User: The target is a bacterial YdhG-like domain-containing protein.

Target sequence: MPPKEPKPRSKAKTKAGDGRTAPAVVAFLQGLEHPLKGELDRLRQLILGLDPAIHEEIKWNAPSFRTEDHFATFHLRAKDRLSLILHTGAKVKGAATTGVQVADPDRILDWLAKDRAVVTIRSAEELEAKRGALEALLRNWIRALPSRGES

Starting nanobody, numbered sequentially: QVQLQESGGGTVQPGGSLKLSCSAAPESGLTINAMGWFRQAPGQEREFVAGINAPFDETYYADSVKGRFTISRDNAMNAVYLQMNSVKAEDTAVYYCAAATELLLSPREEEFDYWGQGTQVTVSS

Modelled complex:
């Protein structure tokens, strides 16, 4: 039973041009026609602000985020919702079969497999309501990754 | 644009085996990140059979085919295969190959961008 944590605070805005943002992702977003494009960019900035080690790129034809390996990737086919896939990366890892163990008290995740889950956002109101819980969840996901400490 | 071509359909006895193939010819600059199989029996809606995501070869199966069918692919995701074992009468259908440019989240038709013309599989004694 995880203990209750204090309310998380919003981080300062992500610095542009520090090597963690990618011109290819910026270009992708500039050309993207999606009704929830604004919410996408907000969630992107939230993710980039969680840890200085997080970098972005285009992977699997969508914006994706990595530390040593990818851990979160957008799925943008549906126009009535924004999906963010949480996973353990592009390379097979020995611990992937044991799954990812994270607390999810607000039940944000829809699990697809032991090591893969989806966050769904349908509106700006929903994103803002989930913001703090999502920040906490994402930090815990990154901490739970099998190879987080390797460079 | 991706051109998909199914092959390997035909008649097979109950309990038998059949292997379907689908080749993909994507235009320059397109990357296929997932492929799959759907089927449609007369008078029924098209239903998901099996799918595979690159690069991990993560696979998905409809409950009705688990343990009997195996999906696989070539290295470049330009071909996908469906090994059908222990076939049953209810497996009789037109089988369609499909391809997607994003990873699959669910076994729904909306996840796939491109479709083949279909190949008939008939299970009869």
């Amino acid at each position: 039973m995880p203990p209750k944590e204090p309310k998380p605070r919003s981080k300062a805005k992500t610095k542009a041009g520090d090597g963690r943002t990618a011109p290819a992702v910026v270009a992708f977003l500039q050309g993207l026609e999606h009704p929830l494009k604004g919410e996408l960019d907000r969630l992107r900035q939230l993710i980039l602000g969680l840890d200085p080690a997080i970098h972005e790129e285009i992977k699997w034809n969508a914006p994706s985020f990595r530390t040593e390996d990818h851990f979160a990737t957008f799925h943008l086919r549906a126009k009535d919702r924004l999906s963010l896939i949480l996973h353990t990366g592009a390379k097979v890892k020995g611990a992937a079969t044991t799954g990812v163990q994270v607390a999810d008290p607000d039940r944000i995740l829809d699990w697809l497999a032991k090591d893969r889950a989806v966050v769904t956002i349908r509106s700006a109101e929903e994103l803002e309501a989930k913001r703090g819980a999502l920040e906490a969840l994402l930090r815990n996901w990154i901490r739970a990754l099998p190879s987080r400490g390797e460079s | 644009q991706v051109q998909l071509q199914e092959s390997g359909g035909g008649t097979v006895q109950p309990g038998g085996s059949l292997k379907l193939s689908c080749s993909a010819a994507p235009e320059s600059g397109l990357t296929i990140n997932a492929m799959g199989w759907f089927r449609q029996a007369p008078g029924q809606e098209r239903e998901f059979v099996a799918g595979i995501n690159a690069p991990f070869d993560e696979t998905y199966y409809a409950d009705s085919v688990k343990g009997r069918f195996t999906i696989s692919r070539d290295n470049a995701m330009n071909a996908v295969y469906l090994q059908m074992n222990s076939v049953k009468a209810e497996d009789t259908a037109v089988y369609y190959c499909a391809a997607a440019t994003e990873l699959l989240l669910s076994p729904r038709e909306e996840e796939f961008d491109y479709w083949g013309q279909g190949t008939q599989v008939t299970v009869s004694s």

Reply: Every structure and binding outcome here is a prediction from modelling, not a measurement.

User: For the first trial, what does N53S do to the binder's affinity?

Reply: It raises predicted affinity by a large margin. Neither asparagine nor serine at this CDR2 position makes steady contact with the target, though binder L103 in CDR3 gains packing against target T73. The smaller side chain may let the loops settle better, but the contacts explain little of so large a gain. N53S becomes the parent.

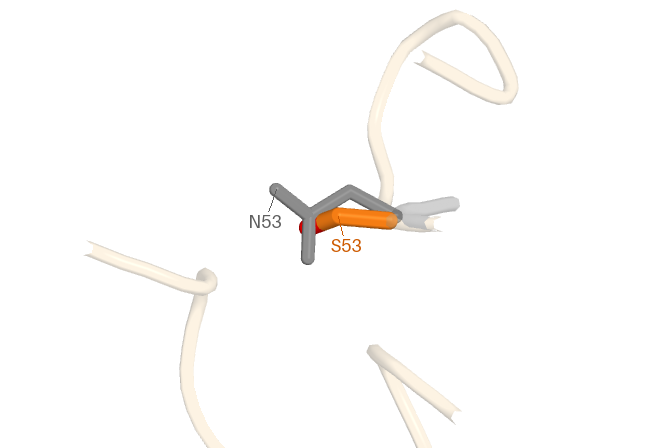
N53S, with the old side chain gray and the new one orange; target residues, blue in these close-ups, are too distant to appear. The close-ups each come from a single predicted structure, whose polar contacts are dashed; the text follows the consensus of the predictions, so the two can differ.

User: Y60P: good idea or bad idea for binding?

Reply: Neither, as predicted binding holds steady. Binder Y60 in CDR2 hydrogen-bonds to target R116, while proline makes no lasting contact, and binder F56 also comes away from target A90. Both contacts seem dispensable, but the parent stays.

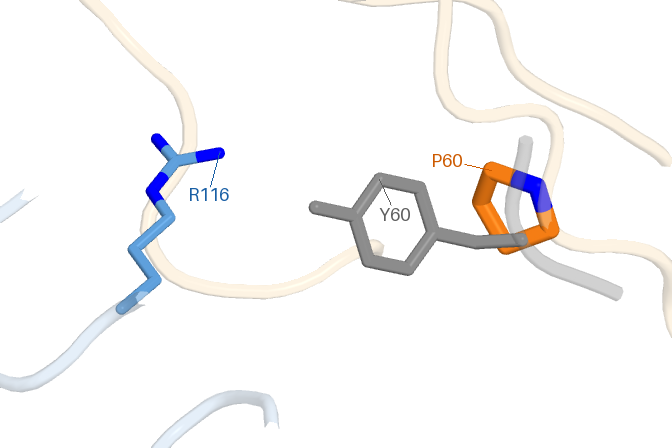
Y60P beside target R116.

User: Is F112I likely to hurt the interaction?

Reply: No, it is predicted to stay about the same. This CDR3 residue hydrogen-bonds to target R77 through its backbone, which isoleucine does just as phenylalanine does. Binder N33 gains a hydrogen bond to the backbone of target W60, with no clear benefit. The mutation is not kept.

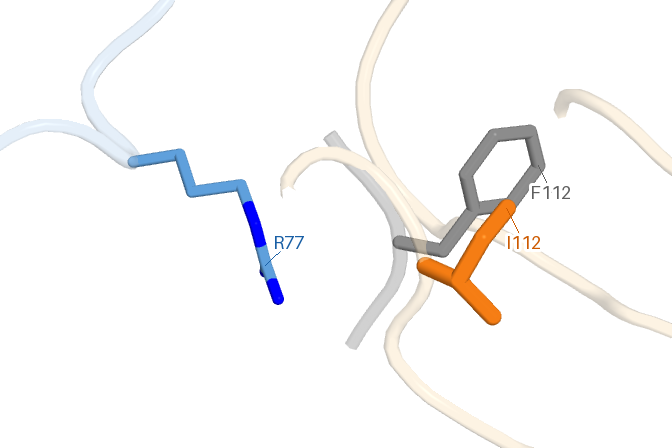
F112I beside target R77.

User: Should N33H be considered a downgrade from the parent?

Reply: Yes, a predicted downgrade. Both asparagine and histidine at this CDR1 position pack against target W60, so no lost contact accounts for it. The bulkier ring may fit less comfortably beside the tryptophan. The binder keeps N33.

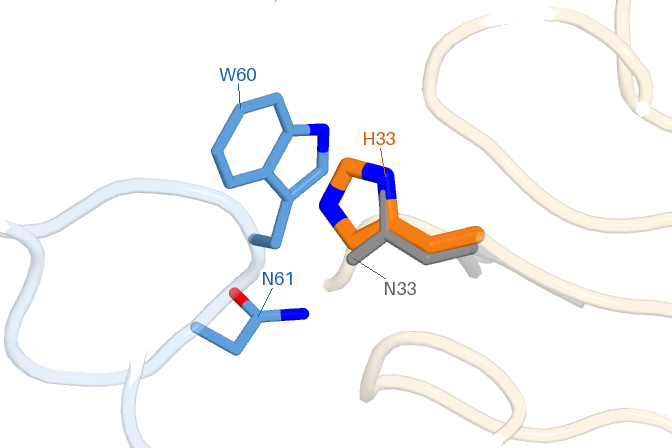
N33H with target W60 and N61.

User: What is the expected affinity change for P55A?

Reply: An increase is expected. Alanine at this CDR2 position still rests against target W60, but its neighbor, binder F56, leaves target A90, K91 and V92 to lie against H87 and R116. Removing proline's backbone constraint plausibly lets the phenyl ring reach a better site, since histidine and arginine both offer flat surfaces to an aromatic group. The parent is now N53S+P55A.

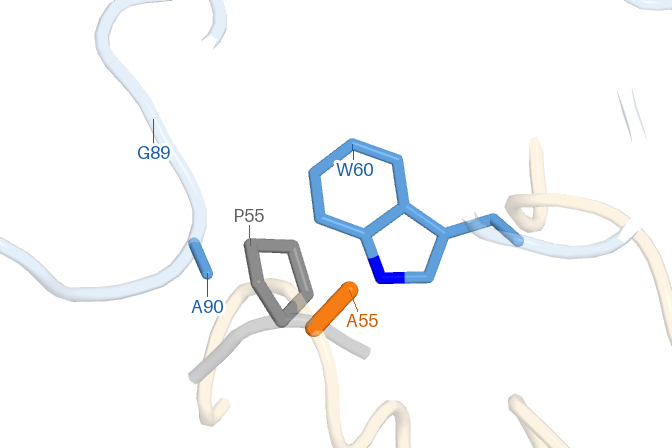
P55A with target W60, G89 and A90.

User: What does E111H do to affinity?

Reply: It lowers it in the model. Binder E111 in CDR3 hydrogen-bonds to target H75, whereas the new histidine holds no steady contact. Glutamate's reach and hydrogen-bond-accepting carboxylate probably suit that partner better. E111 stays.

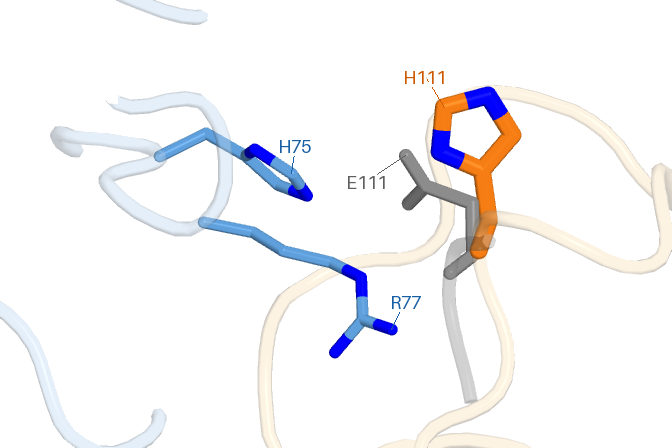
E111H with target H75 and R77.

User: Is T101V+E102K+L105K a good or bad idea for binding?

Reply: A bad one, with a large predicted drop. In the parent's CDR3, T101 grazes target W60 and N61. Binder E102 packs on target H75 and L76 and hydrogen-bonds to the backbone of L76 and R77, while binder L105 lies against target H75 and I85. The variant cannot be placed reliably, so its contacts are unknown. Lysines near positively charged target R77 and greasy I85 are plausible liabilities, but no single mutation can be blamed. None is kept.

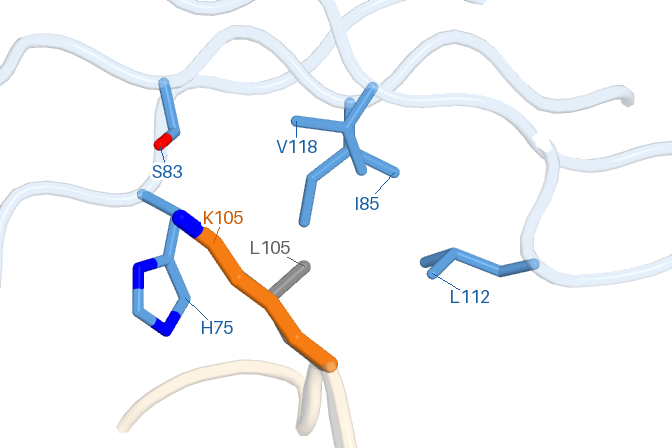
L105K, with the variant laid onto the parent's pose, near target H75, I85 and V118.

User: Is L105K+E111T+D113Q likely to hurt the interaction?

Reply: Yes, it is predicted to hurt badly, and again no dependable pose emerges. The mutations replace the leucine that packs on target H75 and I85, the glutamate that bonds to H75, and the aspartate that forms a salt bridge with target R77. Removing two negative charges and adding a positive one likely suits this basic surface poorly. L105K is shared with the previous trial, which makes it suspect without isolating it. The parent stands.

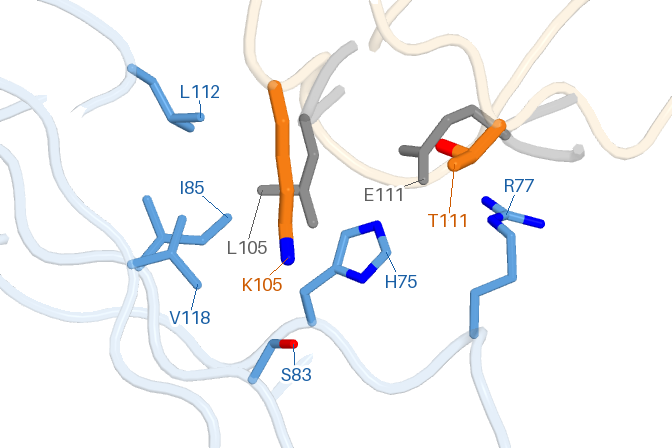
L105K+E111T, with the variant laid onto the parent's pose, near target H75, R77 and I85.

User: Would L105P count as a downgrade?

Reply: Yes, a steep one by prediction. Binder L105 packs against target H75 and I85, both on strands, while proline keeps only H75. Proline probably lacks the reach to cover the hydrophobic isoleucine, and may also distort CDR3. This single mutation shows that the position is sensitive, and L105 stays.

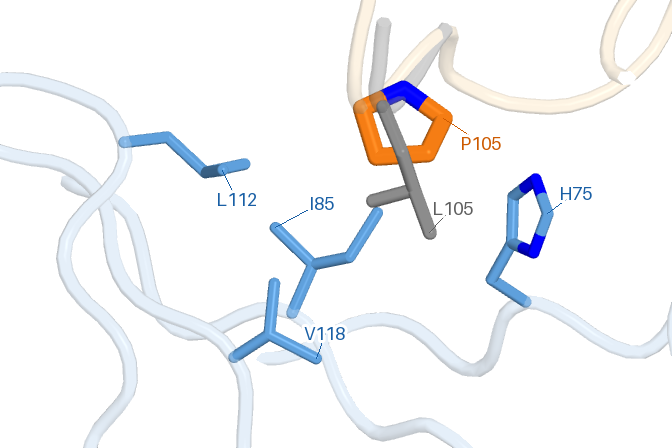
L105P with target H75, I85, L112 and V118.

User: What affinity change is expected for A100L?

Reply: A predicted decrease. Binder A100 in CDR3 has no steady target contact, and leucine only brushes target R77. The extra bulk gains almost no surface and may crowd the loop near that arginine. Alanine is retained.

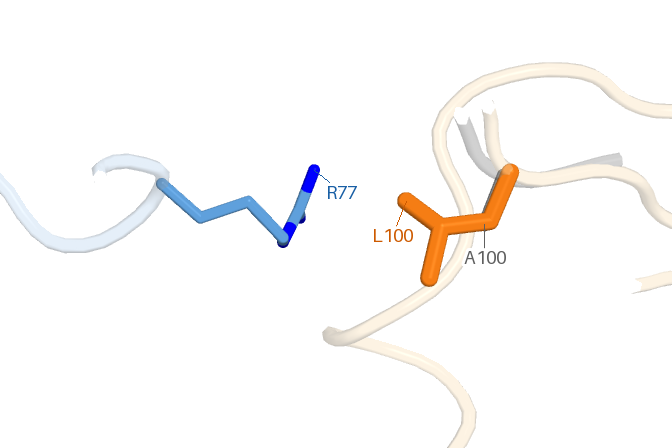
A100L beside target R77.

User: What does A100Q+L105M+E111F do to affinity?

Reply: It lowers modelled affinity sharply. Binder Q100, like the alanine, makes no steady contact. Methionine at 105 loses leucine's packing on target H75 and I85, and phenylalanine at 111 leans on H75 in place of glutamate's hydrogen bond. Binder L103 picks up target H87, which evidently does not compensate. All three positions also fare poorly when changed alone to other residues, so the blame cannot be apportioned. The parent is unchanged.

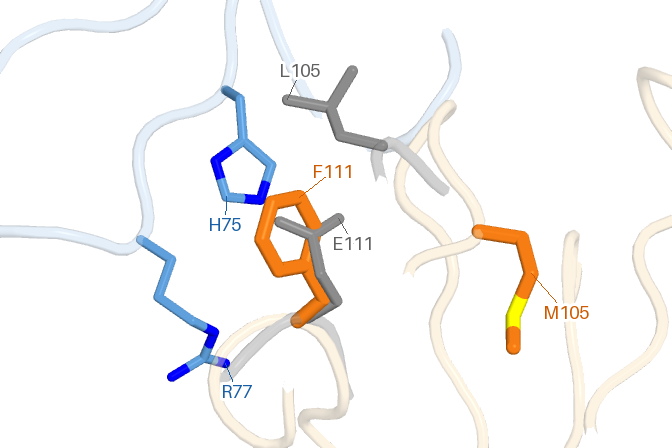
L105M+E111F, with the parent laid onto the new pose, near target H75 and R77.

User: Good idea or bad idea: F56T?

Reply: Bad idea, as predicted binding falls a long way. Binder F56 packs against target H87 and R116, but threonine only skims R116. A short polar side chain apparently cannot replace the broad aromatic face, even though binder L105 gains contact with target V118. F56 stays.

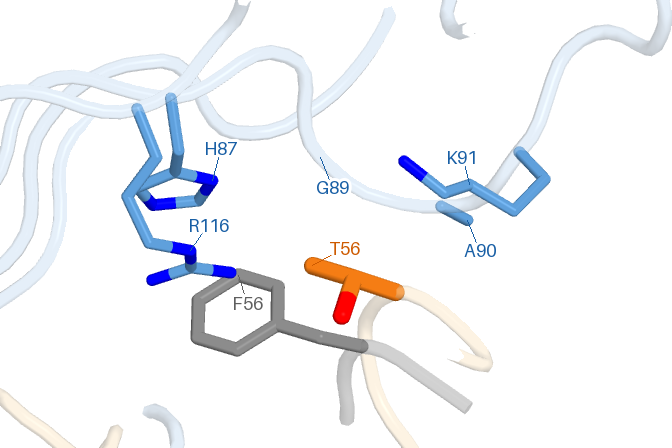
F56T with target H87, K91 and R116.

User: Is L103A likely to weaken the interaction?

Reply: Yes, the model says it does. Binder L103 in CDR3 packs among target W60, T73 and I85, whereas alanine makes just a backbone hydrogen bond to target H75. Binder F56 gains contact with I85, but trimming the leucine probably leaves this largely hydrophobic site underfilled. The mutation is dropped.

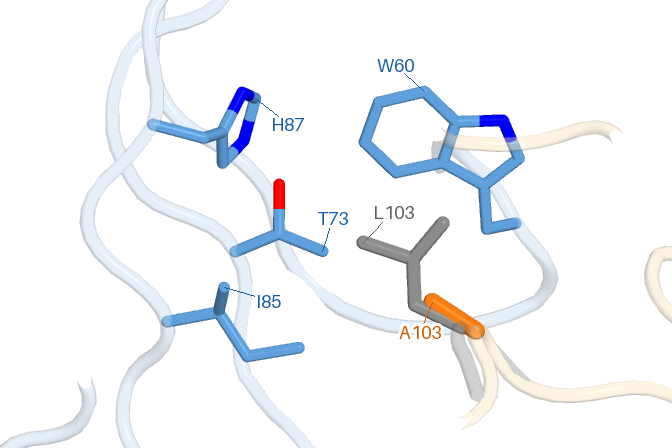
L103A with target W60, T73, I85 and H87.

User: Is T101I+E102G+E110N a downgrade from the parent?

Reply: No, a predicted upgrade. In CDR3, isoleucine at 101 packs against target N61, which threonine only grazes. Glycine at 102 gives up glutamate's packing on target H75 and L76 and its bonds to the backbone of L76 and R77, and just brushes W60 and N61. Binder N110 makes a backbone hydrogen bond to R77, where E110 has only a glancing contact.

In the binder's framework, N75 gains a hydrogen bond to target K93, though R73 also comes near that lysine's like charge. Glycine's flexibility may help the binder reseat, but the credit belongs to the set. All three join N53S and P55A in the parent.

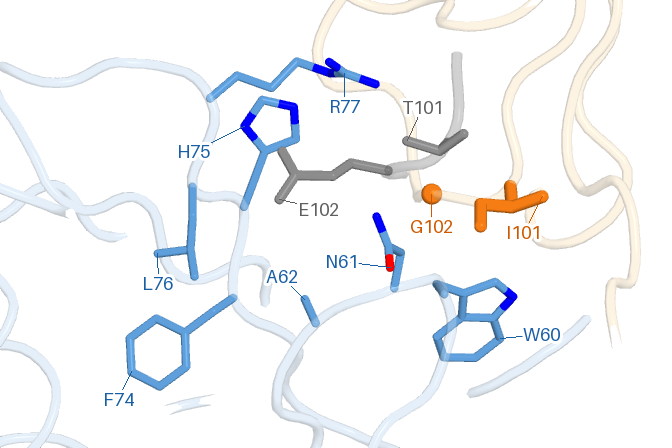
T101I+E102G with target W60, N61, H75, L76 and R77.

User: What is the expected affinity change for A55P+I101T+N110E?

Reply: A large predicted decrease. These mutations restore three starting residues while leaving binder S53 and G102. Proline at 55 packs on target W60, G89 and A90, but lacks alanine's backbone hydrogen bond to target K91. Binder F56 slides off target H87 and R116 onto G89, A90 and K91, and binder D57 loses its packing on target K93.

Binder T101 still packs on target N61 and adds a hydrogen bond, and E110 keeps the backbone bond to target R77. The losses thus cluster in CDR2 and mirror the P55A trial, which points toward the proline without proving it. The parent stays.

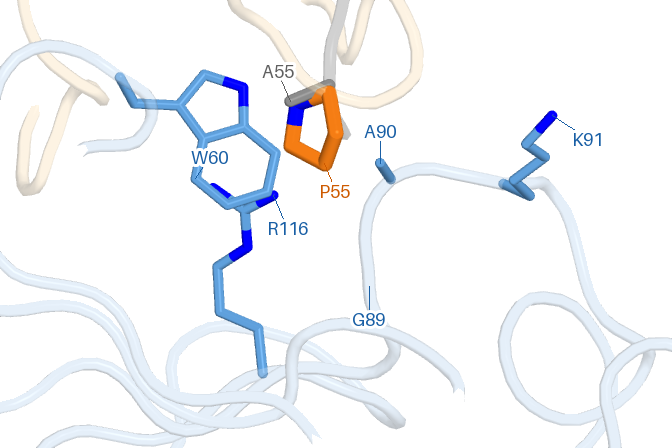
A55P with target W60, G89, A90, K91 and R116.

User: What does L105F do to the binder's affinity?

Reply: It reduces predicted affinity greatly. Phenylalanine packs on the same target residues as leucine does in this parent: H75, I85 and V118. Farther away, however, binder A55 loses its backbone bond to target K91, and binder N75 and R73 move away from target K93. The larger ring may shift the whole binder, suggesting that shape matters here as well as hydrophobicity. L105 stays.

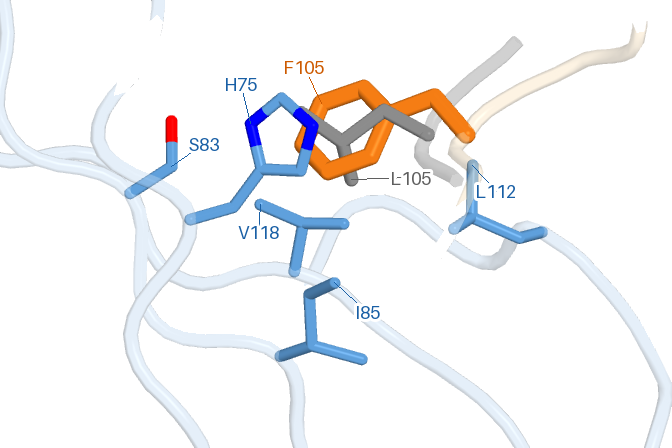
L105F with target H75, S83, I85, L112 and V118.

User: Which design is best overall, and what does this target want from a binder?

Reply: The best is N53S+P55A+T101I+E102G+E110N, predicted to bind far better than the start, with a confidently modelled interface.

Final sequence: QVQLQESGGGTVQPGGSLKLSCSAAPESGLTINAMGWFRQAPGQEREFVAGISAAFDETYYADSVKGRFTISRDNAMNAVYLQMNSVKAEDTAVYYCAAAIGLLLSPRENEFDYWGQGTQVTVSS

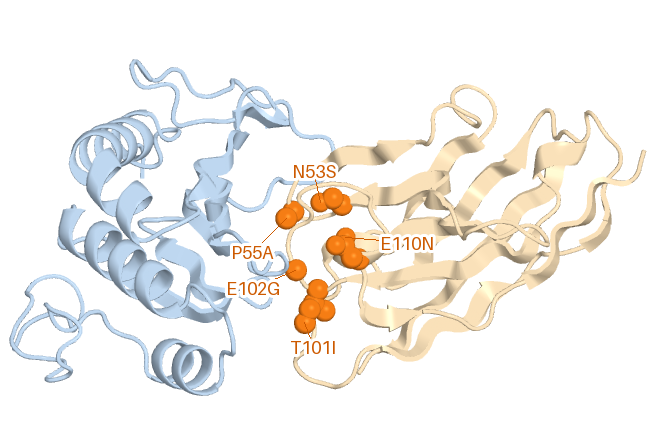
The final complex, with the target pale blue, the binder pale orange and side chains that differ from the start as orange spheres.

The predictions favor a well-fitted hydrophobic center: leucine at binder 103 against target W60, T73 and I85, leucine at 105 against target H75, I85 and V118, and phenylalanine at 56 against target H87 and R116. In CDR2 they also favor serine at 53 and alanine at 55, the latter apparently letting that phenylalanine reach its site.

Around the center, the favored design pairs acidic side chains with the target's histidine and arginines: binder E111 with H75, D113 with R77 and E58 with R116. Of these, only E111 is tested alone. Binder I101, G102 and N110 are favored as a group, while binder positions 60 and 112 tolerate the substitutions tried.

The predictions argue against shrinking binder 56 or 103, replacing L105 even with another hydrophobic residue, losing E111, adding bulk at 33 or 100, and putting proline at 55. Less certainly, they also discourage new lysines in CDR3 against this basic surface.